The target is an Ecp2 effector protein domain-containing protein from leotiomyceta.

Target sequence: MRANILFALAASLLLTYASPVHPKRKDRCITMALYQDNDCQIPVPGTGNTTVNAGTCDTNVKTGWLSAIIIANNELDLDPKWPHGPEFYERNNCAVGQKRHGYSGKMGPCLRNFGFVANAVGLW

Starting nanobody binder, numbered sequentially along the chain: EVQLLESGGGEVQPGGSLRLSCAASGFTVSRSEVSWYRQAPGKQREWVSTINPFGFIDYAESVKGRFTISRDNAKNTLYLQMSSLRAEDTAVYYCAKGDPEVKGPGEYWFLYYYWGQGTLVTVKP

The predicted pose of the binder on its target:
Amino acid sequence: MRANILFALAASLLLTYASPVHPKRKDRCITMALYQDNDCQIPVPGTGNTTVNAGTCDTNVKTGWLSAIIIANNELDLDPKWPHGPEFYERNNCAVGQKRHGYSGKMGPCLRNFGFVANAVGLW
Amino acid sequence: EVQLLESGGGEVQPGGSLRLSCAASGFTVSRSEVSWYRQAPGKQREWVSTINPFGFIDYAESVKGRFTISRDNAKNTLYLQMSSLRAEDTAVYYCAKGDPEVKGPGEYWFLYYYWGQGTLVTVKP
Repeated sequence: MRANILFALAASLLLTYASPVHPKRKDRCITMALYQDNDCQIPVPGTGNTTVNAGTCDTNVKTGWLSAIIIANNELDLDPKWPHGPEFYERNNCAVGQKRHGYSGKMGPCLRNFGFVANAVGLW
Repeated sequence: EVQLLESGGGEVQPGGSLRLSCAASGFTVSRSEVSWYRQAPGKQREWVSTINPFGFIDYAESVKGRFTISRDNAKNTLYLQMSSLRAEDTAVYYCAKGDPEVKGPGEYWFLYYYWGQGTLVTVKP
């Protein structure tokens, strides 16, 4: 029973050290320009840019899009090795089990060639 | 460091219920796509259920109507409420998170998944 007691106490202490929550972290959002073509040349008509907040699924762009540029990202200092940028979805919802394609939050590149017309965007 | 710790397994009679928990650290459960998997002895690991950051949920056909995935954002914990348990539900249950990695301009891929050590559920024959 000697070694088992010490092992159990050590395991409990290790579990209490794993508390990564950061209560002061700012909510993340991104703003994108959306395009009807696959080369970021022909803007989706009617609206300017689309802003999506973290944890939300935006379905408001009814025409869909084939390419996009992230033009603003208000949490640029988030872990760049773990980018949670926009995820584009084929259907007009962000349900599991559909065609989708995810991108980093890096501003500037033309996000294209996802292989479907996007009809929803979620930010993880 | 991403860590997942499952608990709540045990022995139950057929028709019984259990709630499994997966305490997560190093990431935010509510901003991730997180899943339950199970592995019965001698079988391949099988998908059970997924919840994504937007609250969409899906289940394997074999568990629909009997299992409910949920999460508690304040506790950063994923749950699996299992009811109407059958002998075929006997397995080690794992929670899982994909590890996104950027692989090109503006693109990320999942290379592998983070897994807990699992919790054993035994439904008596």

All structures and binding effects here are computed rather than measured, so they may be mistaken.

## Step 1: R31W

Q: Is the binder's R31W variant expected to keep, gain or lose binding?

A: It is likely to gain binding, and becomes the current lead. In CDR1, R31 holds a positive charge close to the target's R25. Tryptophan instead rests against that arginine, and the backbone of binder S30 gains a hydrogen bond to it. The benefit probably comes from replacing repulsion with an aromatic face, a good partner for arginine.

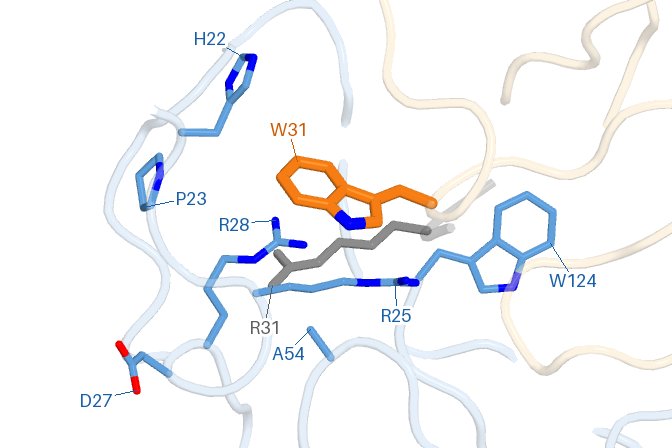
R31W near target R25 and R28, with the old side chain gray, the new one orange and target residues blue. Here and below, any dashes link polar atoms that lie close in one sampled model; only those that persist from model to model count as bonds in the text.

## Step 2: F56G

Q: Is it true, as a colleague thinks, that F56G is predicted to bind more poorly than the current lead?

A: Yes, far more poorly in the prediction, so F56 stays. Its ring, in CDR2, lies against target N93, C94 and A95, whereas glycine only grazes the last two. New hydrogen bonds elsewhere apparently cannot make up for the packing lost here and at binder D58 and K97. Glycine may also loosen the loop.

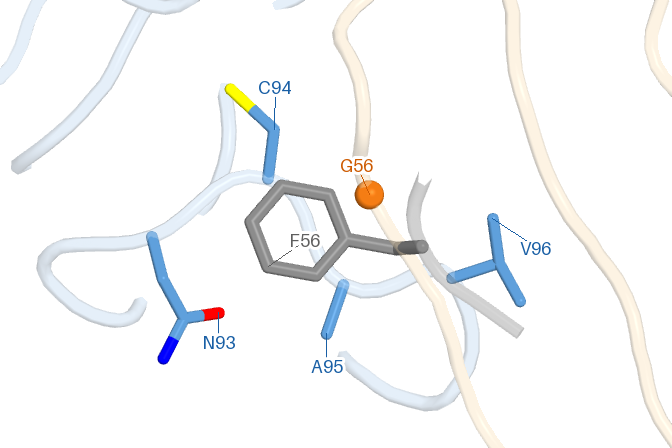
F56G beside target N93, C94, A95 and V96.

## Step 3: W31Y, P53A, F56W

Q: How would W31Y, P53A and F56W together change the interaction?

A: They are predicted to weaken it greatly and are dropped. In the current lead, W31 meets target R25, P53 meets target W124, and F56 covers target N93 to A95. The variant cannot be placed reliably on the target, so its contacts are unknown and no single substitution can be blamed.

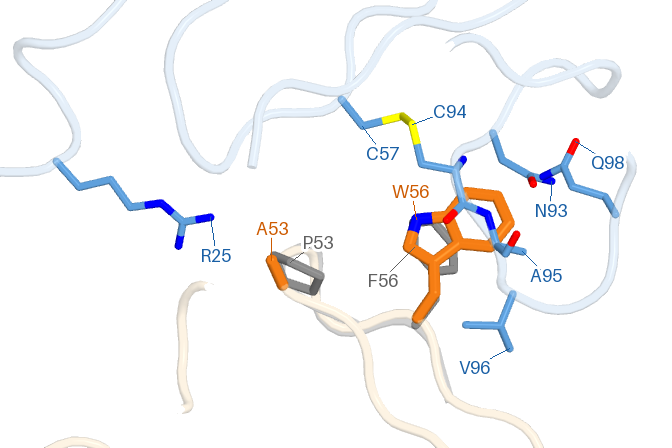
F56W and P53A laid onto the earlier design's pose, near target C57 and N93 to V96.

## Step 4: F54L, P100A

Q: What's the verdict on F54L with P100A?

A: Unfavourable, with much weaker predicted binding, and neither is kept. F54 in CDR2 nestles among target G55, T56, C57, Y89, C94 and G122 to W124, while P100 in CDR3 merely brushes target P83. No dependable binding arrangement emerges. Leucine may fill the ring's place poorly, though the lost proline could also matter.

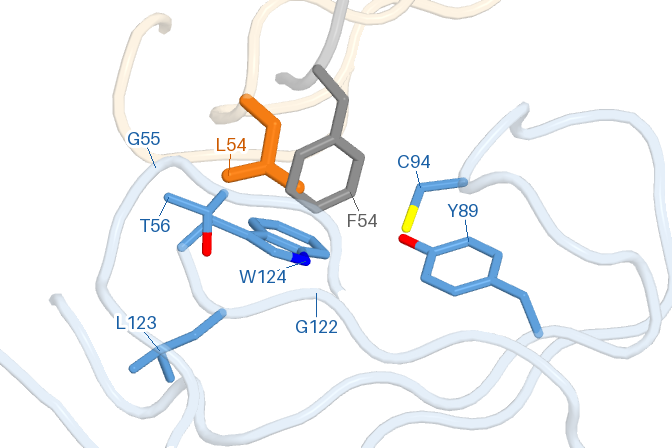
F54L among target G55, T56, Y89, C94 and W124.

## Step 5: F56N, D99T, F110N

Q: Should we expect F56N, D99T and F110N to keep, gain or lose binding?

A: A gain is predicted, and all three enter the current lead. N56 still touches target A95 and hydrogen-bonds to the backbone of target C94. In CDR3, T99 and N110 give up contacts with target W82 and W124, respectively.

The binder shifts: its W109 now meets target H84 and E87, and its Y108 meets target H101, while its K97 and E107 lose contacts. This resettling may explain the gain, but the credit cannot be divided.

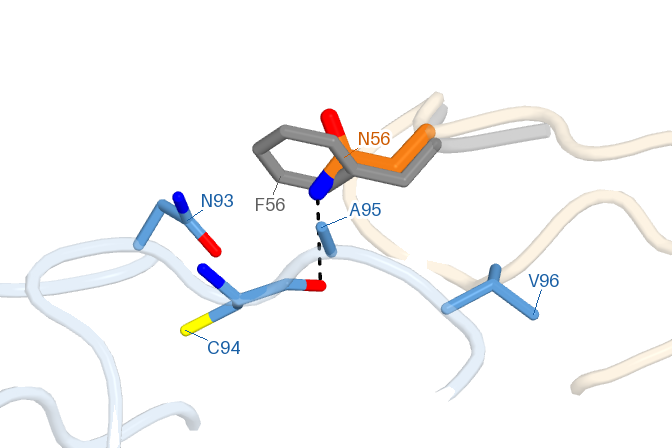
F56N beside target N93, C94 and A95.

## Step 6: Y108H

Q: A colleague expects Y108H to bind more poorly than the current lead. Do you agree?

A: No, predicted binding is comparable, and Y108 remains. Either ring at this CDR3 position leans on target H101 and Y103, which suggests that the smaller histidine offers enough surface.

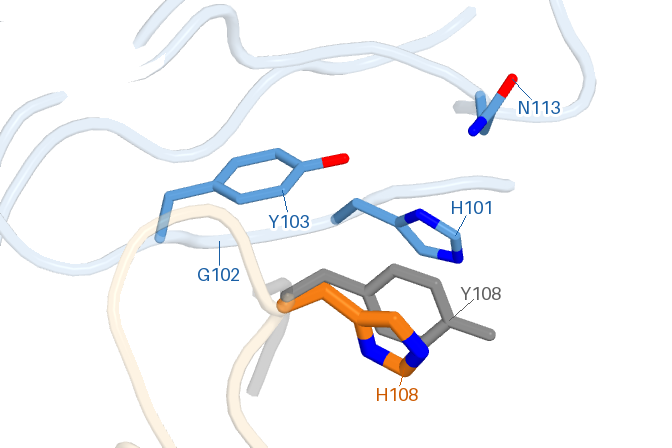
Y108H beside target H101, G102 and Y103.

## Step 7: S32Y, N56F

Q: What would S32Y and N56F do to the interaction?

A: They are predicted to strengthen it, and both are carried forward. S32 in CDR1 has no lasting contact, whereas tyrosine reaches target H84 and W124. The restored F56 trades asparagine's hydrogen bond for packing along target N93 to A95. Both rings plausibly help by covering more surface, though neither substitution is tested alone.

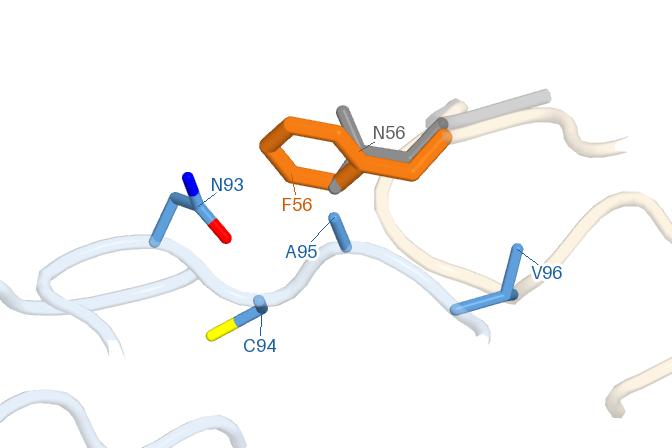
N56F alongside target N93 to V96.

## Step 8: Y32D, N52D, F56A

Q: What's the verdict on Y32D, N52D and F56A?

A: Unfavourable: modelled binding is far weaker, and the current lead stands. The variant has no trustworthy placement. It removes two contacting rings and alters N52 in CDR2, which hydrogen-bonds to the backbone of target C94. Charged aspartate cannot donate a hydrogen bond as asparagine can, so any of the three could contribute.

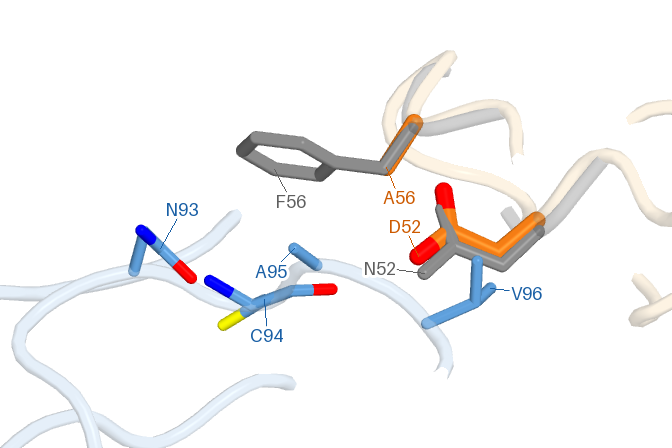
F56A and N52D laid onto the earlier design's pose, beside target N93 to V96.

## Step 9: W31R, V102Y, N110R

Q: Is a variant with W31R, V102Y and N110R likely to keep, gain or lose binding?

A: It is likely to lose binding, and is set aside. R31 gives up the packing against target R25 and sits near another positive residue, target R28. In CDR3, Y102 exchanges target P83 for W82 and Y103 while keeping S104, and binder position 110 still has no stable partner. Charge repulsion would fit step 1, although the other substitutions may share the cost.

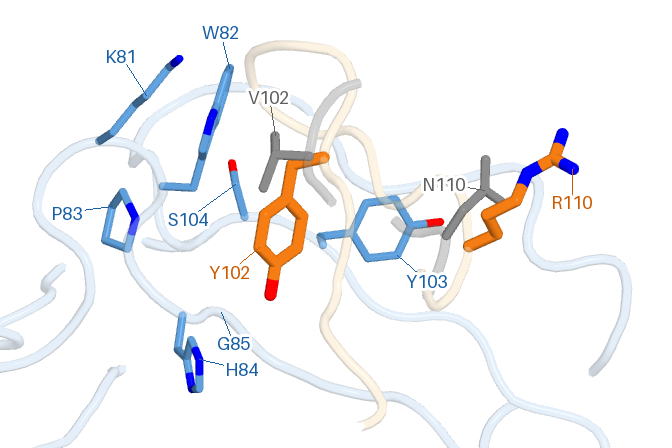
V102Y and N110R with target W82, P83, H84, Y103 and S104.

## Step 10: Y108T

Q: Does Y108T weaken predicted binding, as a colleague supposes?

A: No, computed binding is about the same, and the current lead keeps tyrosine. Threonine retains contact with target H101 and Y103 and adds hydrogen bonds to H101 and the G102 backbone, while binder Y32 loses target H84. Extra hydrogen bonds need not help, perhaps because they replace bonds to water.

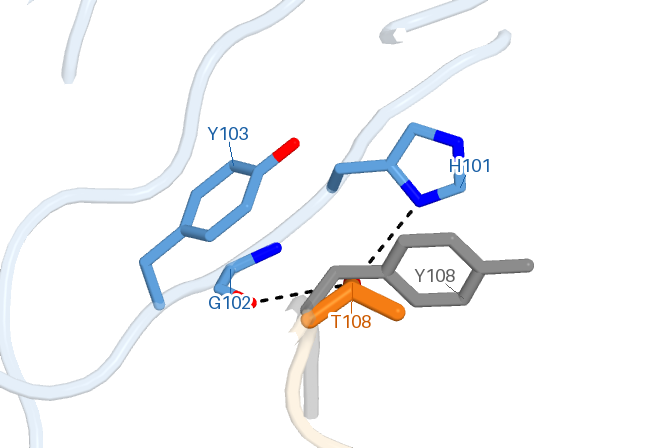
Y108T with target H101, G102 and Y103.

## Step 11: P100I, W109N

Q: How would P100I and W109N alter the interaction?

A: They are expected to weaken it sharply, and neither is retained. W109 in CDR3 spreads over target H84, G85, E87, G102, Y103 and W124, with a backbone-to-backbone hydrogen bond to G102. Asparagine keeps only the packing against G102. I100 touches target W124 as proline does, so the missing tryptophan is the likelier cause, though it is not isolated.

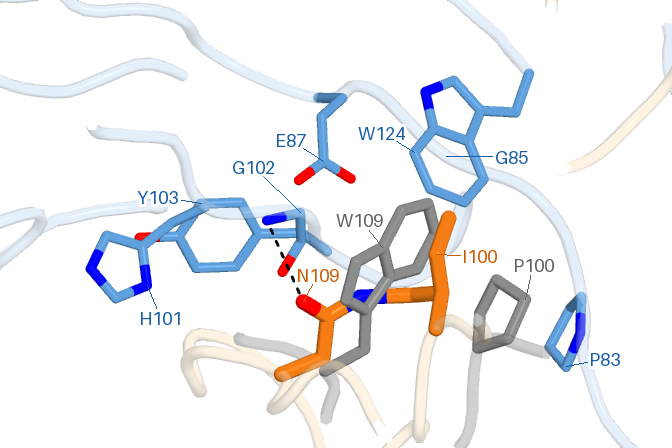
W109N and P100I near target G85, E87, G102, Y103 and W124.

## Step 12: F54N

Q: What's the verdict on F54N?

A: Unfavourable, with far weaker predicted binding, so F54 stays. Its ring fills the site lined by target C57, Y89, C94, L123 and W124, and with asparagine no convincing complex forms. This lone substitution suggests that a small polar amide cannot stand in for a broad nonpolar ring here.

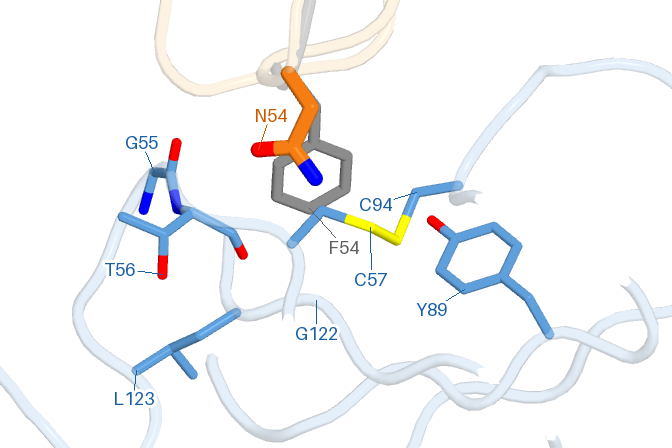
F54N laid onto the earlier design's pose, among target C57, Y89, C94 and L123.

## Step 13: P100M, V102I

Q: Would you expect P100M with V102I to keep, gain or lose binding?

A: A large loss is predicted, and both are discarded. M100 keeps target W124 and reaches target E87 and G102, while binder W109 loses its hold on E87 and W124. I102 keeps target S104 but loses P83. Methionine may be crowding the tryptophan, or the loop may need proline's stiffness.

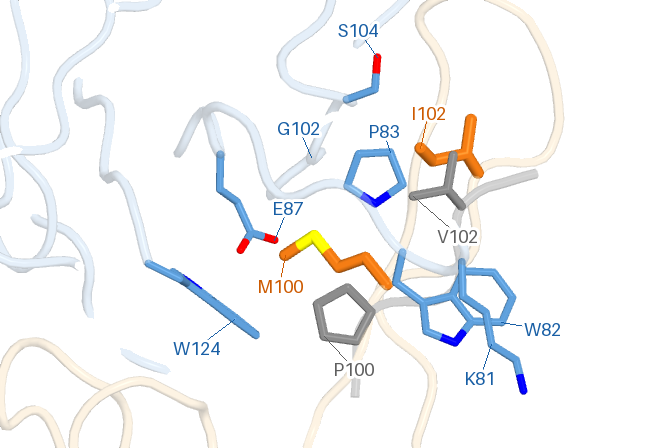
P100M and V102I near target P83, E87, G102, S104 and W124.

## Step 14: F54T, W109M

Q: A colleague thinks F54T with W109M binds more poorly than the current lead. Does the prediction agree?

A: Yes, predicted binding is far poorer, and the current lead is unchanged. Both rings make broad contacts that include target W124, and their replacements leave the binder's position uncertain. Threonine and methionine probably cannot supply the same flat surfaces, but their separate costs are unknown.

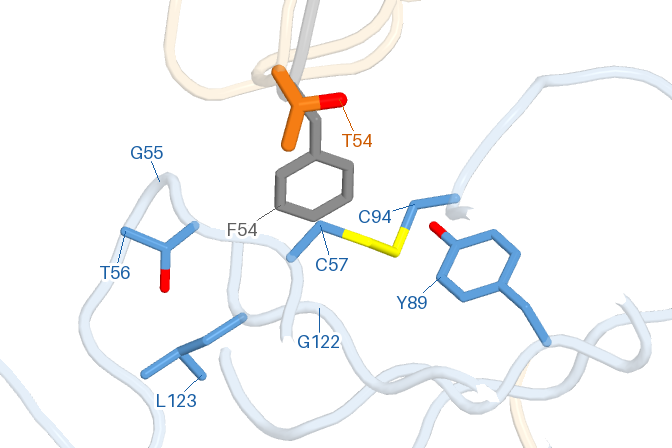
F54T laid onto the earlier design's pose, among target G55, C57, Y89 and L123.

## Step 15: N52S, G98N, P105L

Q: How would N52S, G98N and P105L change the interaction?

A: They are predicted to weaken it and are not adopted. The shorter S52 loses the hydrogen bond to target C94 and only skims target V96. In CDR3, N98 remains marginal, and L105 loses proline's faint contact with target K106 and P109. The binder also shifts, gaining some contacts and losing others, so the missing hydrogen bond is only one plausible cause.

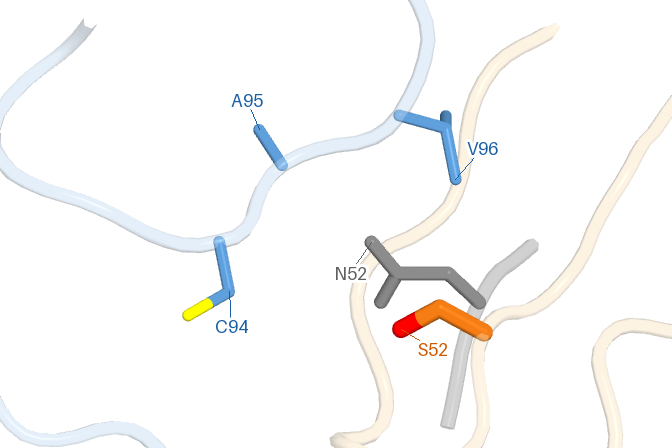
N52S beside target C94, A95 and V96.

## The final design and its target

The best design comes from step 7. It carries R31W, S32Y, D99T and F110N, and is predicted to bind far better than the start.

Final sequence: EVQLLESGGGEVQPGGSLRLSCAASGFTVSWYEVSWYRQAPGKQREWVSTINPFGFIDYAESVKGRFTISRDNAKNTLYLQMSSLRAEDTAVYYCAKGTPEVKGPGEYWNLYYYWGQGTLVTVKP

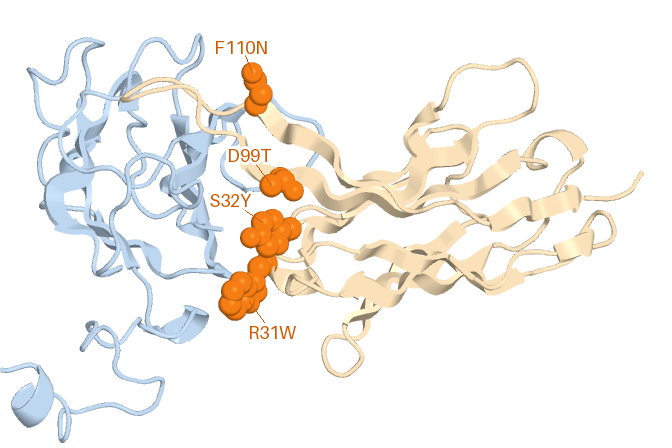
The whole final complex, with the target pale blue, the binder pale orange and side chains that differ from the start as orange spheres.

The predictions favor a binder built around two aromatic side chains: F54 in the site around target Y89 and L123, and W109 across target H84, E87 and G102. Both touch target W124, as do binder Y32, P53 and P100. Around them, the favored design has tryptophan at 31 against target R25, phenylalanine at 56 along target N93 to A95, and asparagine at 52 bonded to the target backbone. Binder E33 forms a salt bridge with target R100, though no step tests it.

Binder position 108 accepts tyrosine, histidine or threonine, positions 99 and 110 need no steady contact, and asparagine appears workable at 56. The predictions disfavor arginine at 31, glycine at 56 and a small polar residue at 54. Every variant replacing N52, P100 or W109 also fares worse, always alongside other substitutions, so the cautious choice is to keep them.